Designing a minibinder for a Cry22Aa Ig-like domain protein

The target is a pesticidal crystal protein Cry22Aa Ig-like domain-containing protein from Bacteroidota, possibly a single domain of it.

Target sequence: MLAIPVMLLLTACNKDNFNYKSGYVGSSKITTYPTITVTGDDYLIVKTGAAFTDPGATAKAGTADIKVVATSISTSTPGVYTITYTATNVDGFSATASRHVIVYTTDASAQANDFSGTYARTSNGQIATWTKLAPGVYSVLNPGGAVGATLSVIVFNNTGNKVFIPQQSANDGSPTSSAQESSTAGPGGTLAQYSMVIVNPGYGAAVRTFVKQ

Starting binder: QPPETKAIAKNFLLADEDDKGEGELSDNDFTYKYIKEKDKNKVEIKPKNPNLKGEAPIILEFEKEENGVRVEIAEKGKKEKEEFISKKDLLKSQ

In silico complex, binder last:
């Protein structure tokens, strides 16, 4: 029913015995597990209210084509949404894959901004890297300023110099958003400094501050 | 292991100790309560949706060990699973 149960449980409901499996050694069922191929780009970008057609996904169990069931999303409200694809073989074993859809609205005050570049976390010098995808839309690598982290999130600059992480399933599937955001404009539509809390189960409650390099 | 649990354990392993303090945060769907005990960190995850408020919270407990992280998942007040995830497995790029 809700996409929330998957995120809430972090797939724990499917972990009674094994990840993705219902059988075990001793009573194991030999089966051909599904594979899913997501068609097109992993991240799609559309403006709020735009028509959206999911490019879809295909699935196989071995050489046999099997049906893919996809969740739906709405483009009526800005946000970062996930389409989940599920394929289930005749033996009841499932695979999942996903795609992100970025739905954005960026005010005139932020359209010309360019916040791309590298920012150093003040507490430890770790780098967050911002890449502009569209007006007011950025992909940010290492938003928590952690050593060796590969977490990547979509960040909105929707008005002025305000920045935030809209609630999303990040590149690693973890639920991520921001809180306590603040920012300071730099010259010519740049961003000099920003702070936020990374709301993610693994990140704790610290406010993290980053300065443009 | 589910990708989300492994990802969260990785983030715990990589976070600075100052970032692992106690606190409470929320997103649109959940509240997160961070609890620090001796050598363990817990995050209690509760749904905010009124239709789901009767569900027991999920508690993730992390304990850093020499070569990795021990993860305990508790649901409905009962331990559902406990695993050790090696540092090598957590840092593997794929």
């Amino acid at each position: 029913m809700l996409a929330i149960p998957v995120m809430l449980l972090l797939t724990a409901c499917n972990k009674d015995n094994f990840n993705y499996k219902s059988g075990y050694v001793g009573s194991s069922k030999i089966t051909t597990y599904p594979t899913i191929t997501v068609t097109g780009d992993d991240y799609l970008i559309v403006k709020t209210g735009a028509a959206f057609t999911d490019p879809g996904a295909t699935a196989k169990a071995g050489t046999a084509d099997i049906k893919v069931v996809a969740t739906s999303i709405s483009t009526s409200t800005p946000g970062v949404y996930t389409i989940t694809y599920t394929a289930t073989n005749v033996d009841g074993f499932s695979a999942t894959a996903s795609r992100h859809v970025i739905v954005y609205t960026t005010d005139a005050s932020a359209q010309a901004n360019d916040f791309s570049g590298t920012y150093a976390r003040t507490s430890n010098g770790q780098i967050a890297t911002w890449t502009k995808l569209a007006p007011g839309v950025y992909s940010v690598l290492n938003p928590g300023g952690a050593v060796g982290a590969t977490l990547s999130v979509i960040v909105f600059n929707n008005t002025g110099n305000k920045v935030f992480i809209p609630q999303q399933s990040a590149n690693d599937g973890s639920p991520t958003s921001s809180a306590q955001e603040s920012s300071t404009a730099g010259p010519g539509g740049t961003l000099a400094q920003y702070s936020m809390v990374i709301v993610n189960p693994g990140y704790g409650a610290a406010v993290r501050t980053f300065v443009k390099q | 292991q589910p990708p989300e649990t492994k990802a969260i354990a990785k983030n715990f392993l990589l976070a600075d100790e100052d970032d692992k303090g106690e606190g409470e945060l929320s997103d649109n769907d959940f509240t997160y309560k961070y609890i620090k005990e001796k050598d363990k960190n817990k995050v209690e995850i509760k749904p905010k949706n009124p239709n789901l408020k009767g569900e027991a919270p999920i508690i993730l407990e992390f304990e850093k060990e020499e070569n990795g992280v021990r993860v305990e998942i508790a649901e409905k007040g009962k331990k559902e699973k406990e695993e050790f995830i090696s540092k090598k497995d957590l840092l593997k790029s794929q």

All structures and binding outcomes here are computer predictions, not measurements.

1. Q: What does the replacement F30V do to the starting binder? A: It makes a better predicted binder and becomes the best design so far. On the binder's second strand, Phe30 packs against target Ile4 and Met7, whereas valine only grazes target Val6. The benefit may be indirect, since binder Asn11 gains a hydrogen bond to target Asp172.

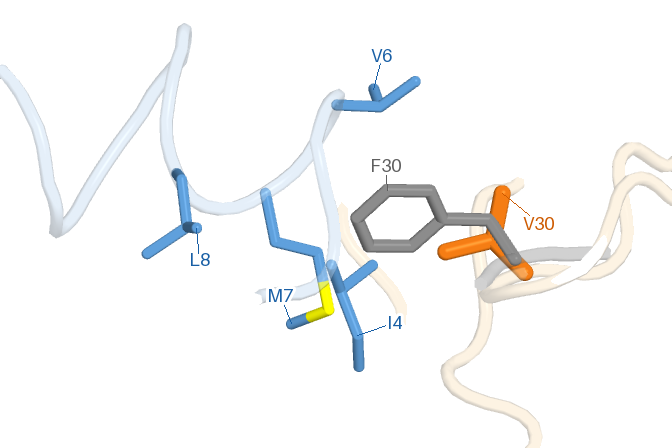
F30V near target Ile4, Val6 and Met7, with the old side chain gray, the new one orange and target residues blue. The close-ups each come from a single predicted structure, whose polar contacts are dashed; the discussion ignores those that don't recur across predictions.

2. Q: What happens with E4R, in the binder's first helix? A: Predicted binding is about the same, so the replacement is not kept. Glu4 lies against target Leu9 and Gly173, while arginine meets target Pro175 in a shifted pose. Neither forms a salt bridge, which may explain why reversing the charge matters little.

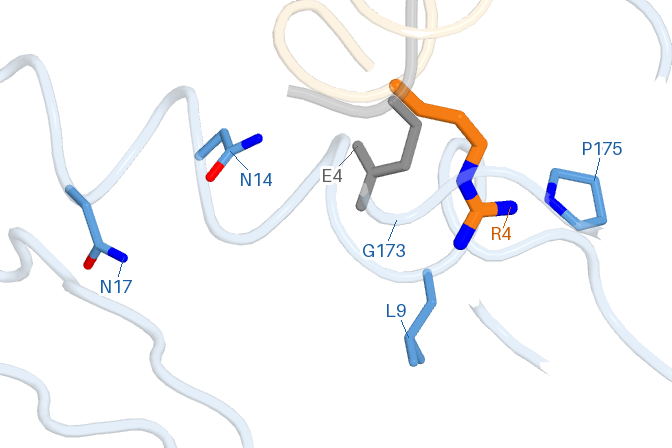
E4R with target Leu9, Gly173 and Pro175.

3. Q: How does P47V, on the third strand, fare? A: This design is expected to be a far weaker binder and is dropped. Pro47 has no steady target contact. Valine reaches target Val6, but the pose shifts, and binder Lys10 and Asn28 lose hydrogen bonds to target Thr150 and Gln167. Proline's rigid ring may help hold the binder's shape.

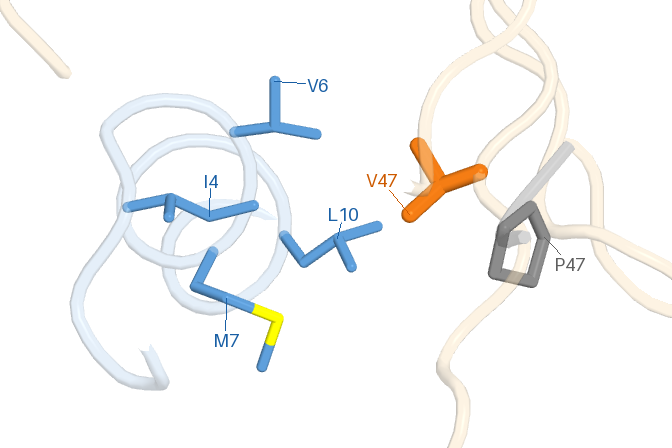
P47V near target Ile4, Val6 and Met7.

4. Q: What comes of combining A7K, D29S and Y32H? A: The result is a much poorer predicted binder, and it is set aside. Binder Lys7 adds a hydrogen bond to the backbone of target Asp172, but loop residue 29 loses its bond to target Gln167. As the pose shifts, residue 32 trades target Val199 and Pro201 for Pro175. No single replacement can be blamed.

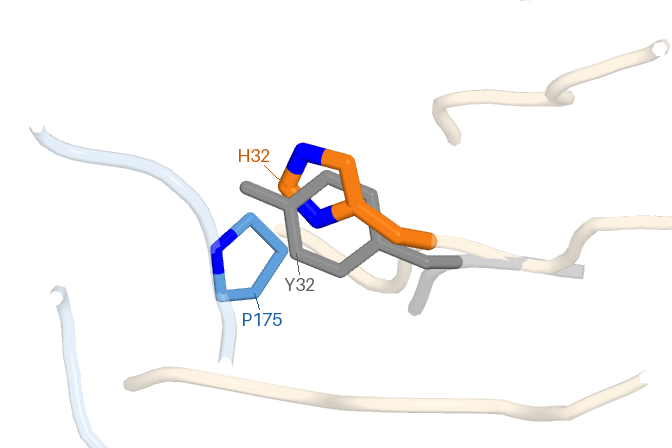
Y32H with target Pro175, the old binder overlaid on the new pose.

5. Q: What about L25M, D27Y and D29P together? A: Expected to be a stronger binder, this becomes the best design so far. The pose shifts, and on the binder's first strand Met25 keeps leucine's contact with target Val199, exchanging Val197 and Ala205 for Pro175. Where Asp27 meets only target Gln167, tyrosine also covers Gln168, Ser169 and Pro175 and hydrogen-bonds to Thr82. Binder Pro29 gives up aspartate's contacts. Broader packing may help, but the replacements share the credit.

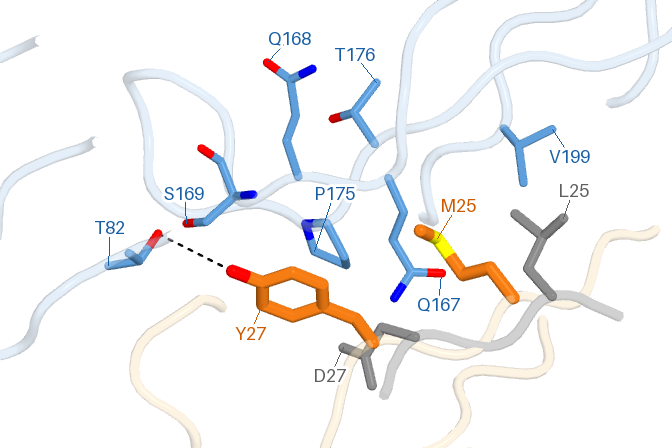
L25M and D27Y near target Thr82, Gln167, Pro175 and Val199, the old binder overlaid on the new pose.

6. Q: What is the effect of Y34N, on the second strand? A: Predicted binding is far weaker, so tyrosine stays. Tyr34 hydrogen-bonds to the backbone of target Asn200 and packs against Asn200 and Pro201. With asparagine, no reliable pose emerges. The shorter side chain probably cannot supply the ring's reach or its flat packing surface.

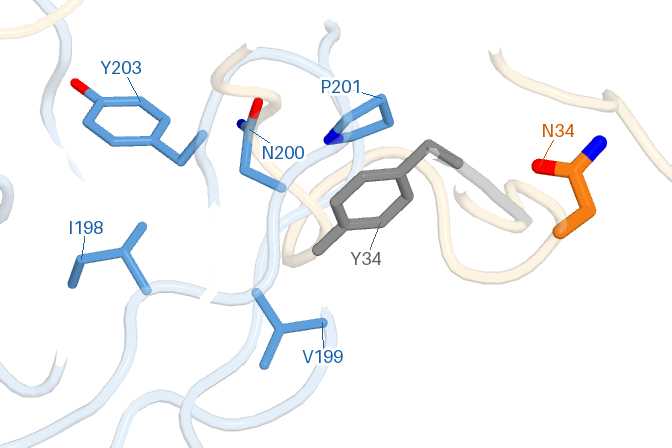
Y34N overlaid on the earlier pose, near target Asn200 and Pro201.

7. Q: How does a design with K10E, Y27N and Y32V compare? A: It is a far poorer predicted binder and is discarded. The binder sits differently, and residue 10 loses its hydrogen bond to target Thr150. Residue 27 leaves its patch for the backbone of target Asn171, while residue 32 moves from target Pro175 and Pro201 to Leu141. Their separate effects cannot be untangled.

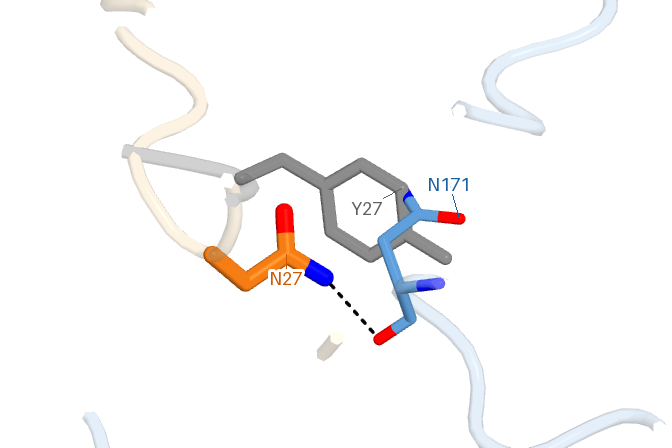
Y27N with target Asn171, the old binder overlaid on the new pose.

8. Q: What follows from D19I, M25S and Y27K? A: A much weaker binder is expected, and none is kept. The design finds no dependable pose. Binder Asp19 normally hydrogen-bonds to the target backbone from Gly204 to Ala206 and pairs with Arg208, which isoleucine's side chain cannot do. Altered packing at binder positions 25 and 27 may also contribute.

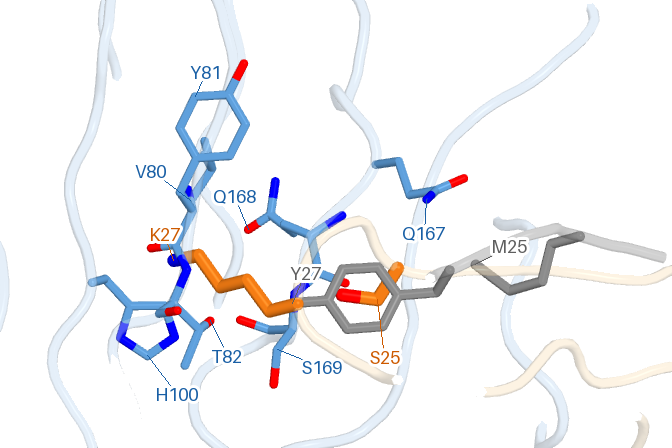
Y27K and M25S overlaid on the earlier pose, near target Thr82 and Gln167 to Ser169.

9. Q: And P3A with L14P and N28D? A: This design is dropped as a much poorer predicted binder. Its placement on the target is uncertain. Binder Pro3 and Asn28 have little or no target contact, but Leu14, in the first helix, rests on target Ala149. Proline could disrupt that helix, although its effect is not isolated.

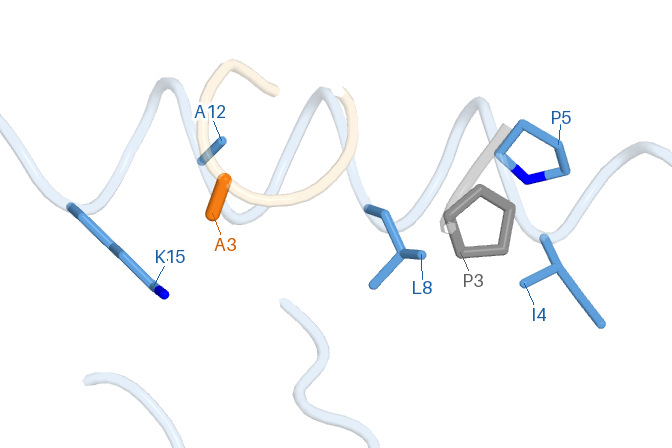
P3A overlaid on the earlier pose, near target Ile4, Pro5 and Leu8.

10. Q: What do F12L, D16Q and E22N do together? A: Expected binding falls sharply, and the best design so far stands. No convincing pose remains. Binder Phe12 and Glu22 only brush the target, whereas loop residue Asp16 forms salt bridges with target Arg121 and Arg208. Losing that negative charge is a plausible cause, though unproven by this combination.

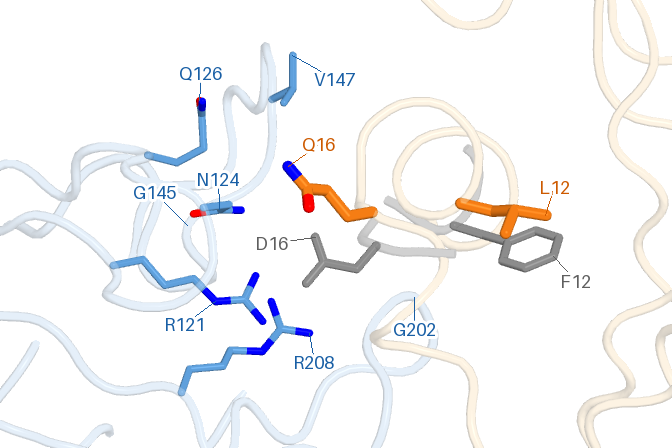
D16Q and F12L near target Arg121, Gly202 and Arg208.

11. Q: What does I58V, on the fourth strand, bring? A: A better predicted binder results, and it is now the best design so far. Ile58 touches target Leu2, while valine, one carbon smaller, makes no lasting target contact. The pose shifts, but the contacts do not explain the gain.

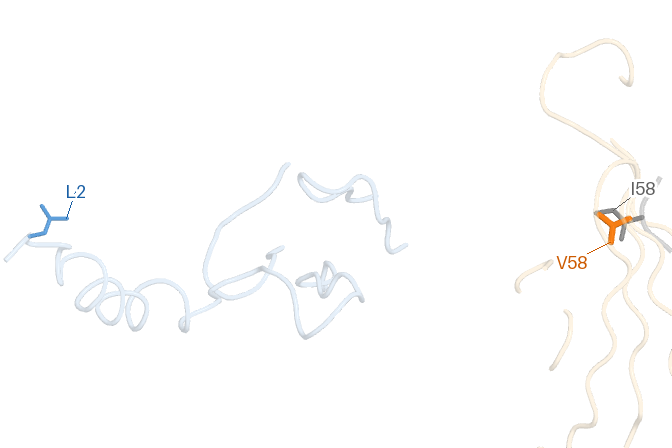
I58V with target Leu2.

12. Q: How does Q94I, at the binder's C-terminus, fare? A: It leaves predicted binding essentially unchanged and is not adopted. Gln94 skims target Asn171 and Asp172, and isoleucine has no steady partner. This end of the chain seems to contribute little.

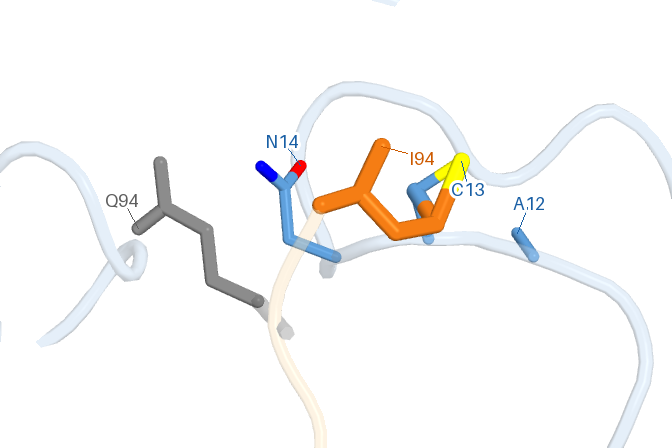
Q94I near target Ala12 to Asn14, the old binder overlaid on the new pose.

13. Q: What happens with S26A, on the first strand? A: The design is a poorer predicted binder, so serine stays. Ser26 makes only glancing contact with target Gln167, as alanine does with target Val199. These faint contacts do not account for the loss.

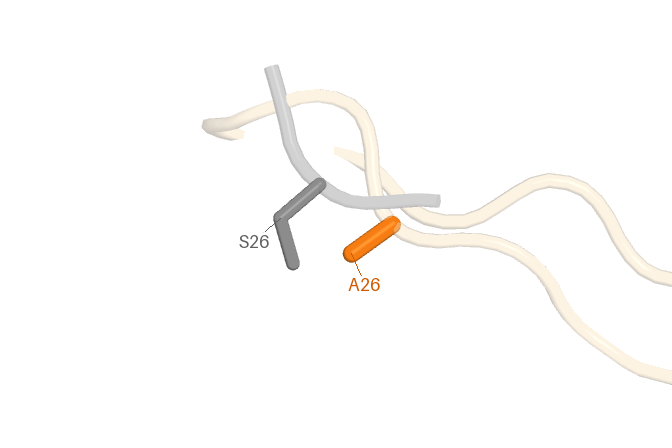
S26A, the old binder overlaid on the new pose, with no target residue close enough to draw.

14. Q: What about the loop replacement D16S? A: It is expected to make a far weaker binder and is not retained. Short, neutral serine loses the salt bridges to target Arg121 and Arg208. The pose shifts, and binder Asp19 loses its hydrogen bonds to the backbone of target Gly204 and Ala205. The charge of Asp16 thus appears to anchor this binder loop.

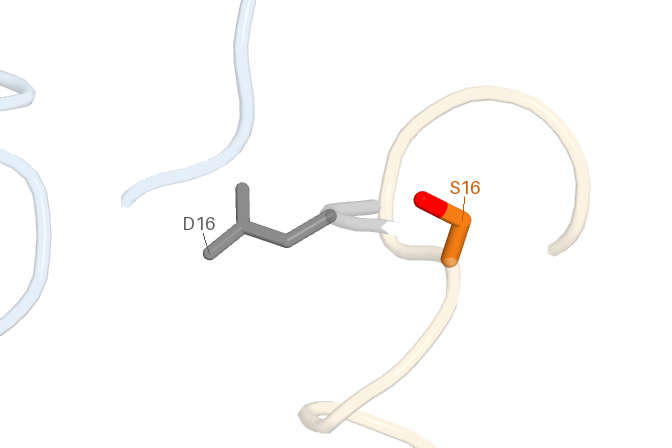
D16S, the old binder overlaid on the new pose, with no target residue close enough to draw.

15. Q: How does A7M, in the first helix, compare? A: Alanine stays, because this design is a far poorer predicted binder. Ala7 sits against target Asp172. Methionine instead meets target Ser174, and binder Asn11 loses its hydrogen bond to that serine. Space here may be tight, which also fits the earlier design containing A7K.

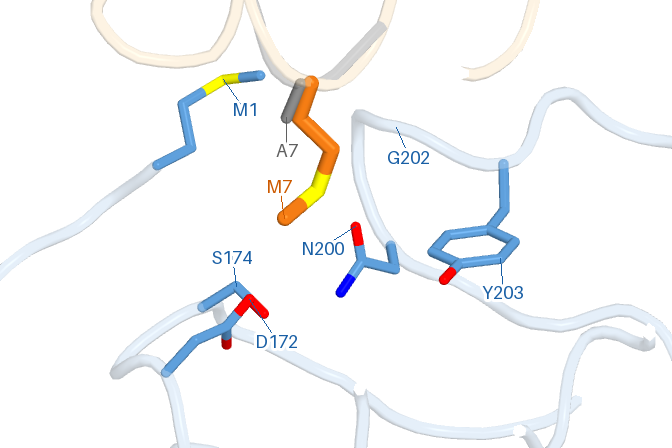
A7M near target Asp172 and Ser174, the old binder overlaid on the new pose.

16. Q: What does Y27F do? A: Predicted binding holds about level, and tyrosine is retained. Phenylalanine lacks the hydroxyl that bonds to target Thr82, but still covers target Gln167 to Ser169 and touches Pro175. That hydrogen bond appears dispensable.

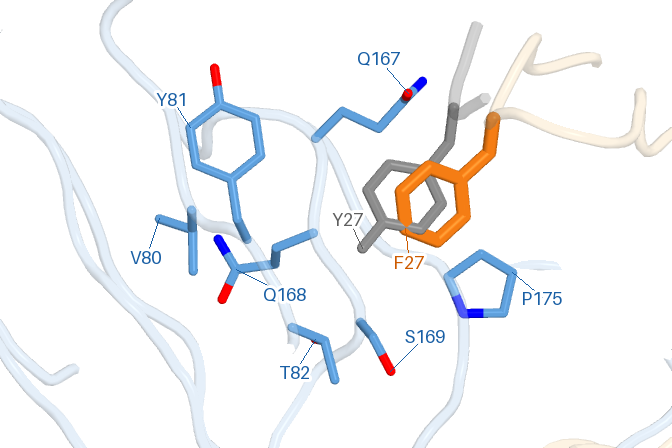
Y27F with target Thr82, Gln167 to Ser169 and Pro175.

17. Q: What comes of N11S, K20Q and Y27N? A: The design is a comparable predicted binder and is not carried forward. Binder residue 11 loses its hydrogen bonds to target Asp172 and Ser174 but still packs on Tyr203. Residue 20 keeps its backbone bond to target Ala205, which needs no particular side chain. Binder Asn27 hydrogen-bonds to target Gln167 and Ser169, perhaps offsetting the lost ring.

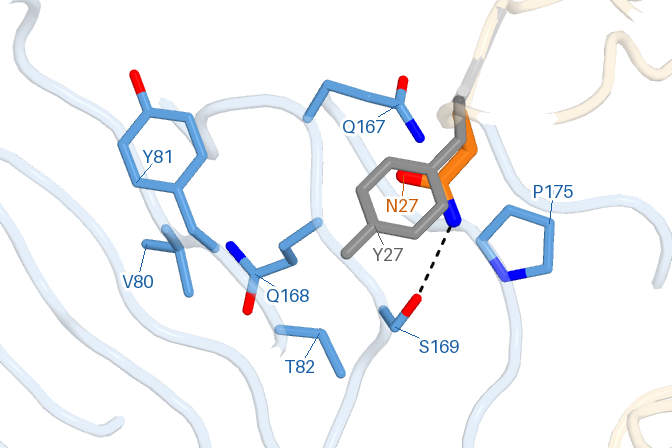
Y27N with target Thr82, Gln167 to Ser169 and Pro175.

18. Q: What is the effect of Y27M? A: Expected binding is again about the same, so tyrosine remains. Methionine loses the bond to target Thr82 yet lies along target Gln167 to Ser169 and Pro175, suggesting that a flexible nonpolar chain can stand in for a ring.

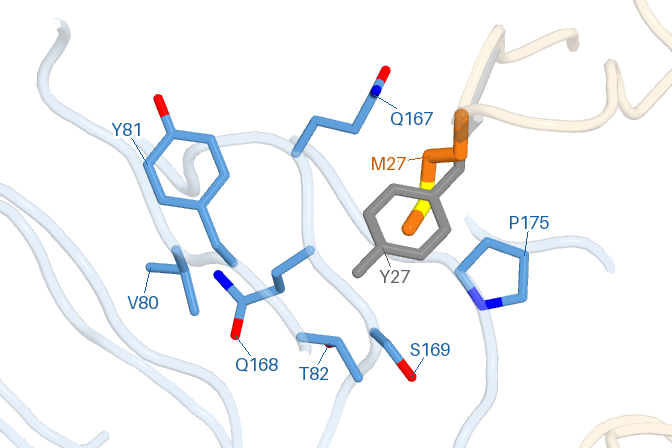
Y27M with target Thr82, Gln167 to Ser169 and Pro175.

The overall best is design 11, which carries L25M, D27Y, D29P, F30V and I58V and is a far better predicted binder than the starting design.

Final binder: QPPETKAIAKNFLLADEDDKGEGEMSYNPVTYKYIKEKDKNKVEIKPKNPNLKGEAPVILEFEKEENGVRVEIAEKGKKEKEEFISKKDLLKSQ

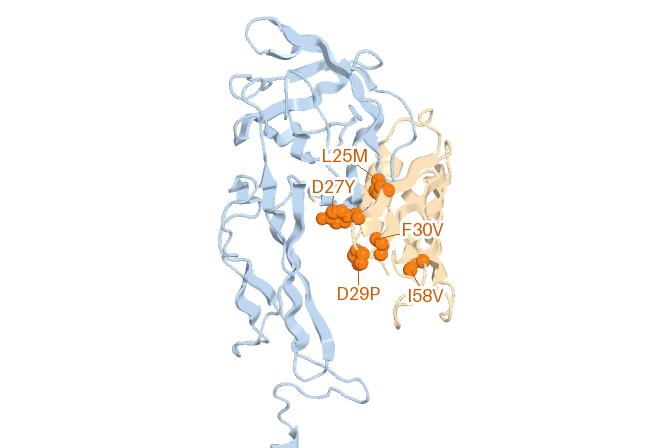
The final complex, with the target pale blue, the binder pale orange and side chains changed from the start as orange spheres.

For this target, the predictions favor an acidic binder loop, with Asp16 facing target Arg121 and Arg208, and Asp19 engaging Arg208 and the backbone from Gly204 to Ala206. They also favor tyrosine at binder position 34, against target Asn200 and Pro201, and a small residue at 7, beside target Asp172. Binder Lys10, Leu14, Met25 and Tyr32 add contacts, though none is tested alone. Position 27 accepts tyrosine, phenylalanine or methionine, and in one combination asparagine. Valine is favored at binder positions 30 and 58 despite scant target contact.

The predictions argue against neutralizing binder Asp16, shortening Tyr34 or enlarging Ala7. They also favor keeping binder Pro47 and Ser26, which seem to matter even while making little or no contact with the target.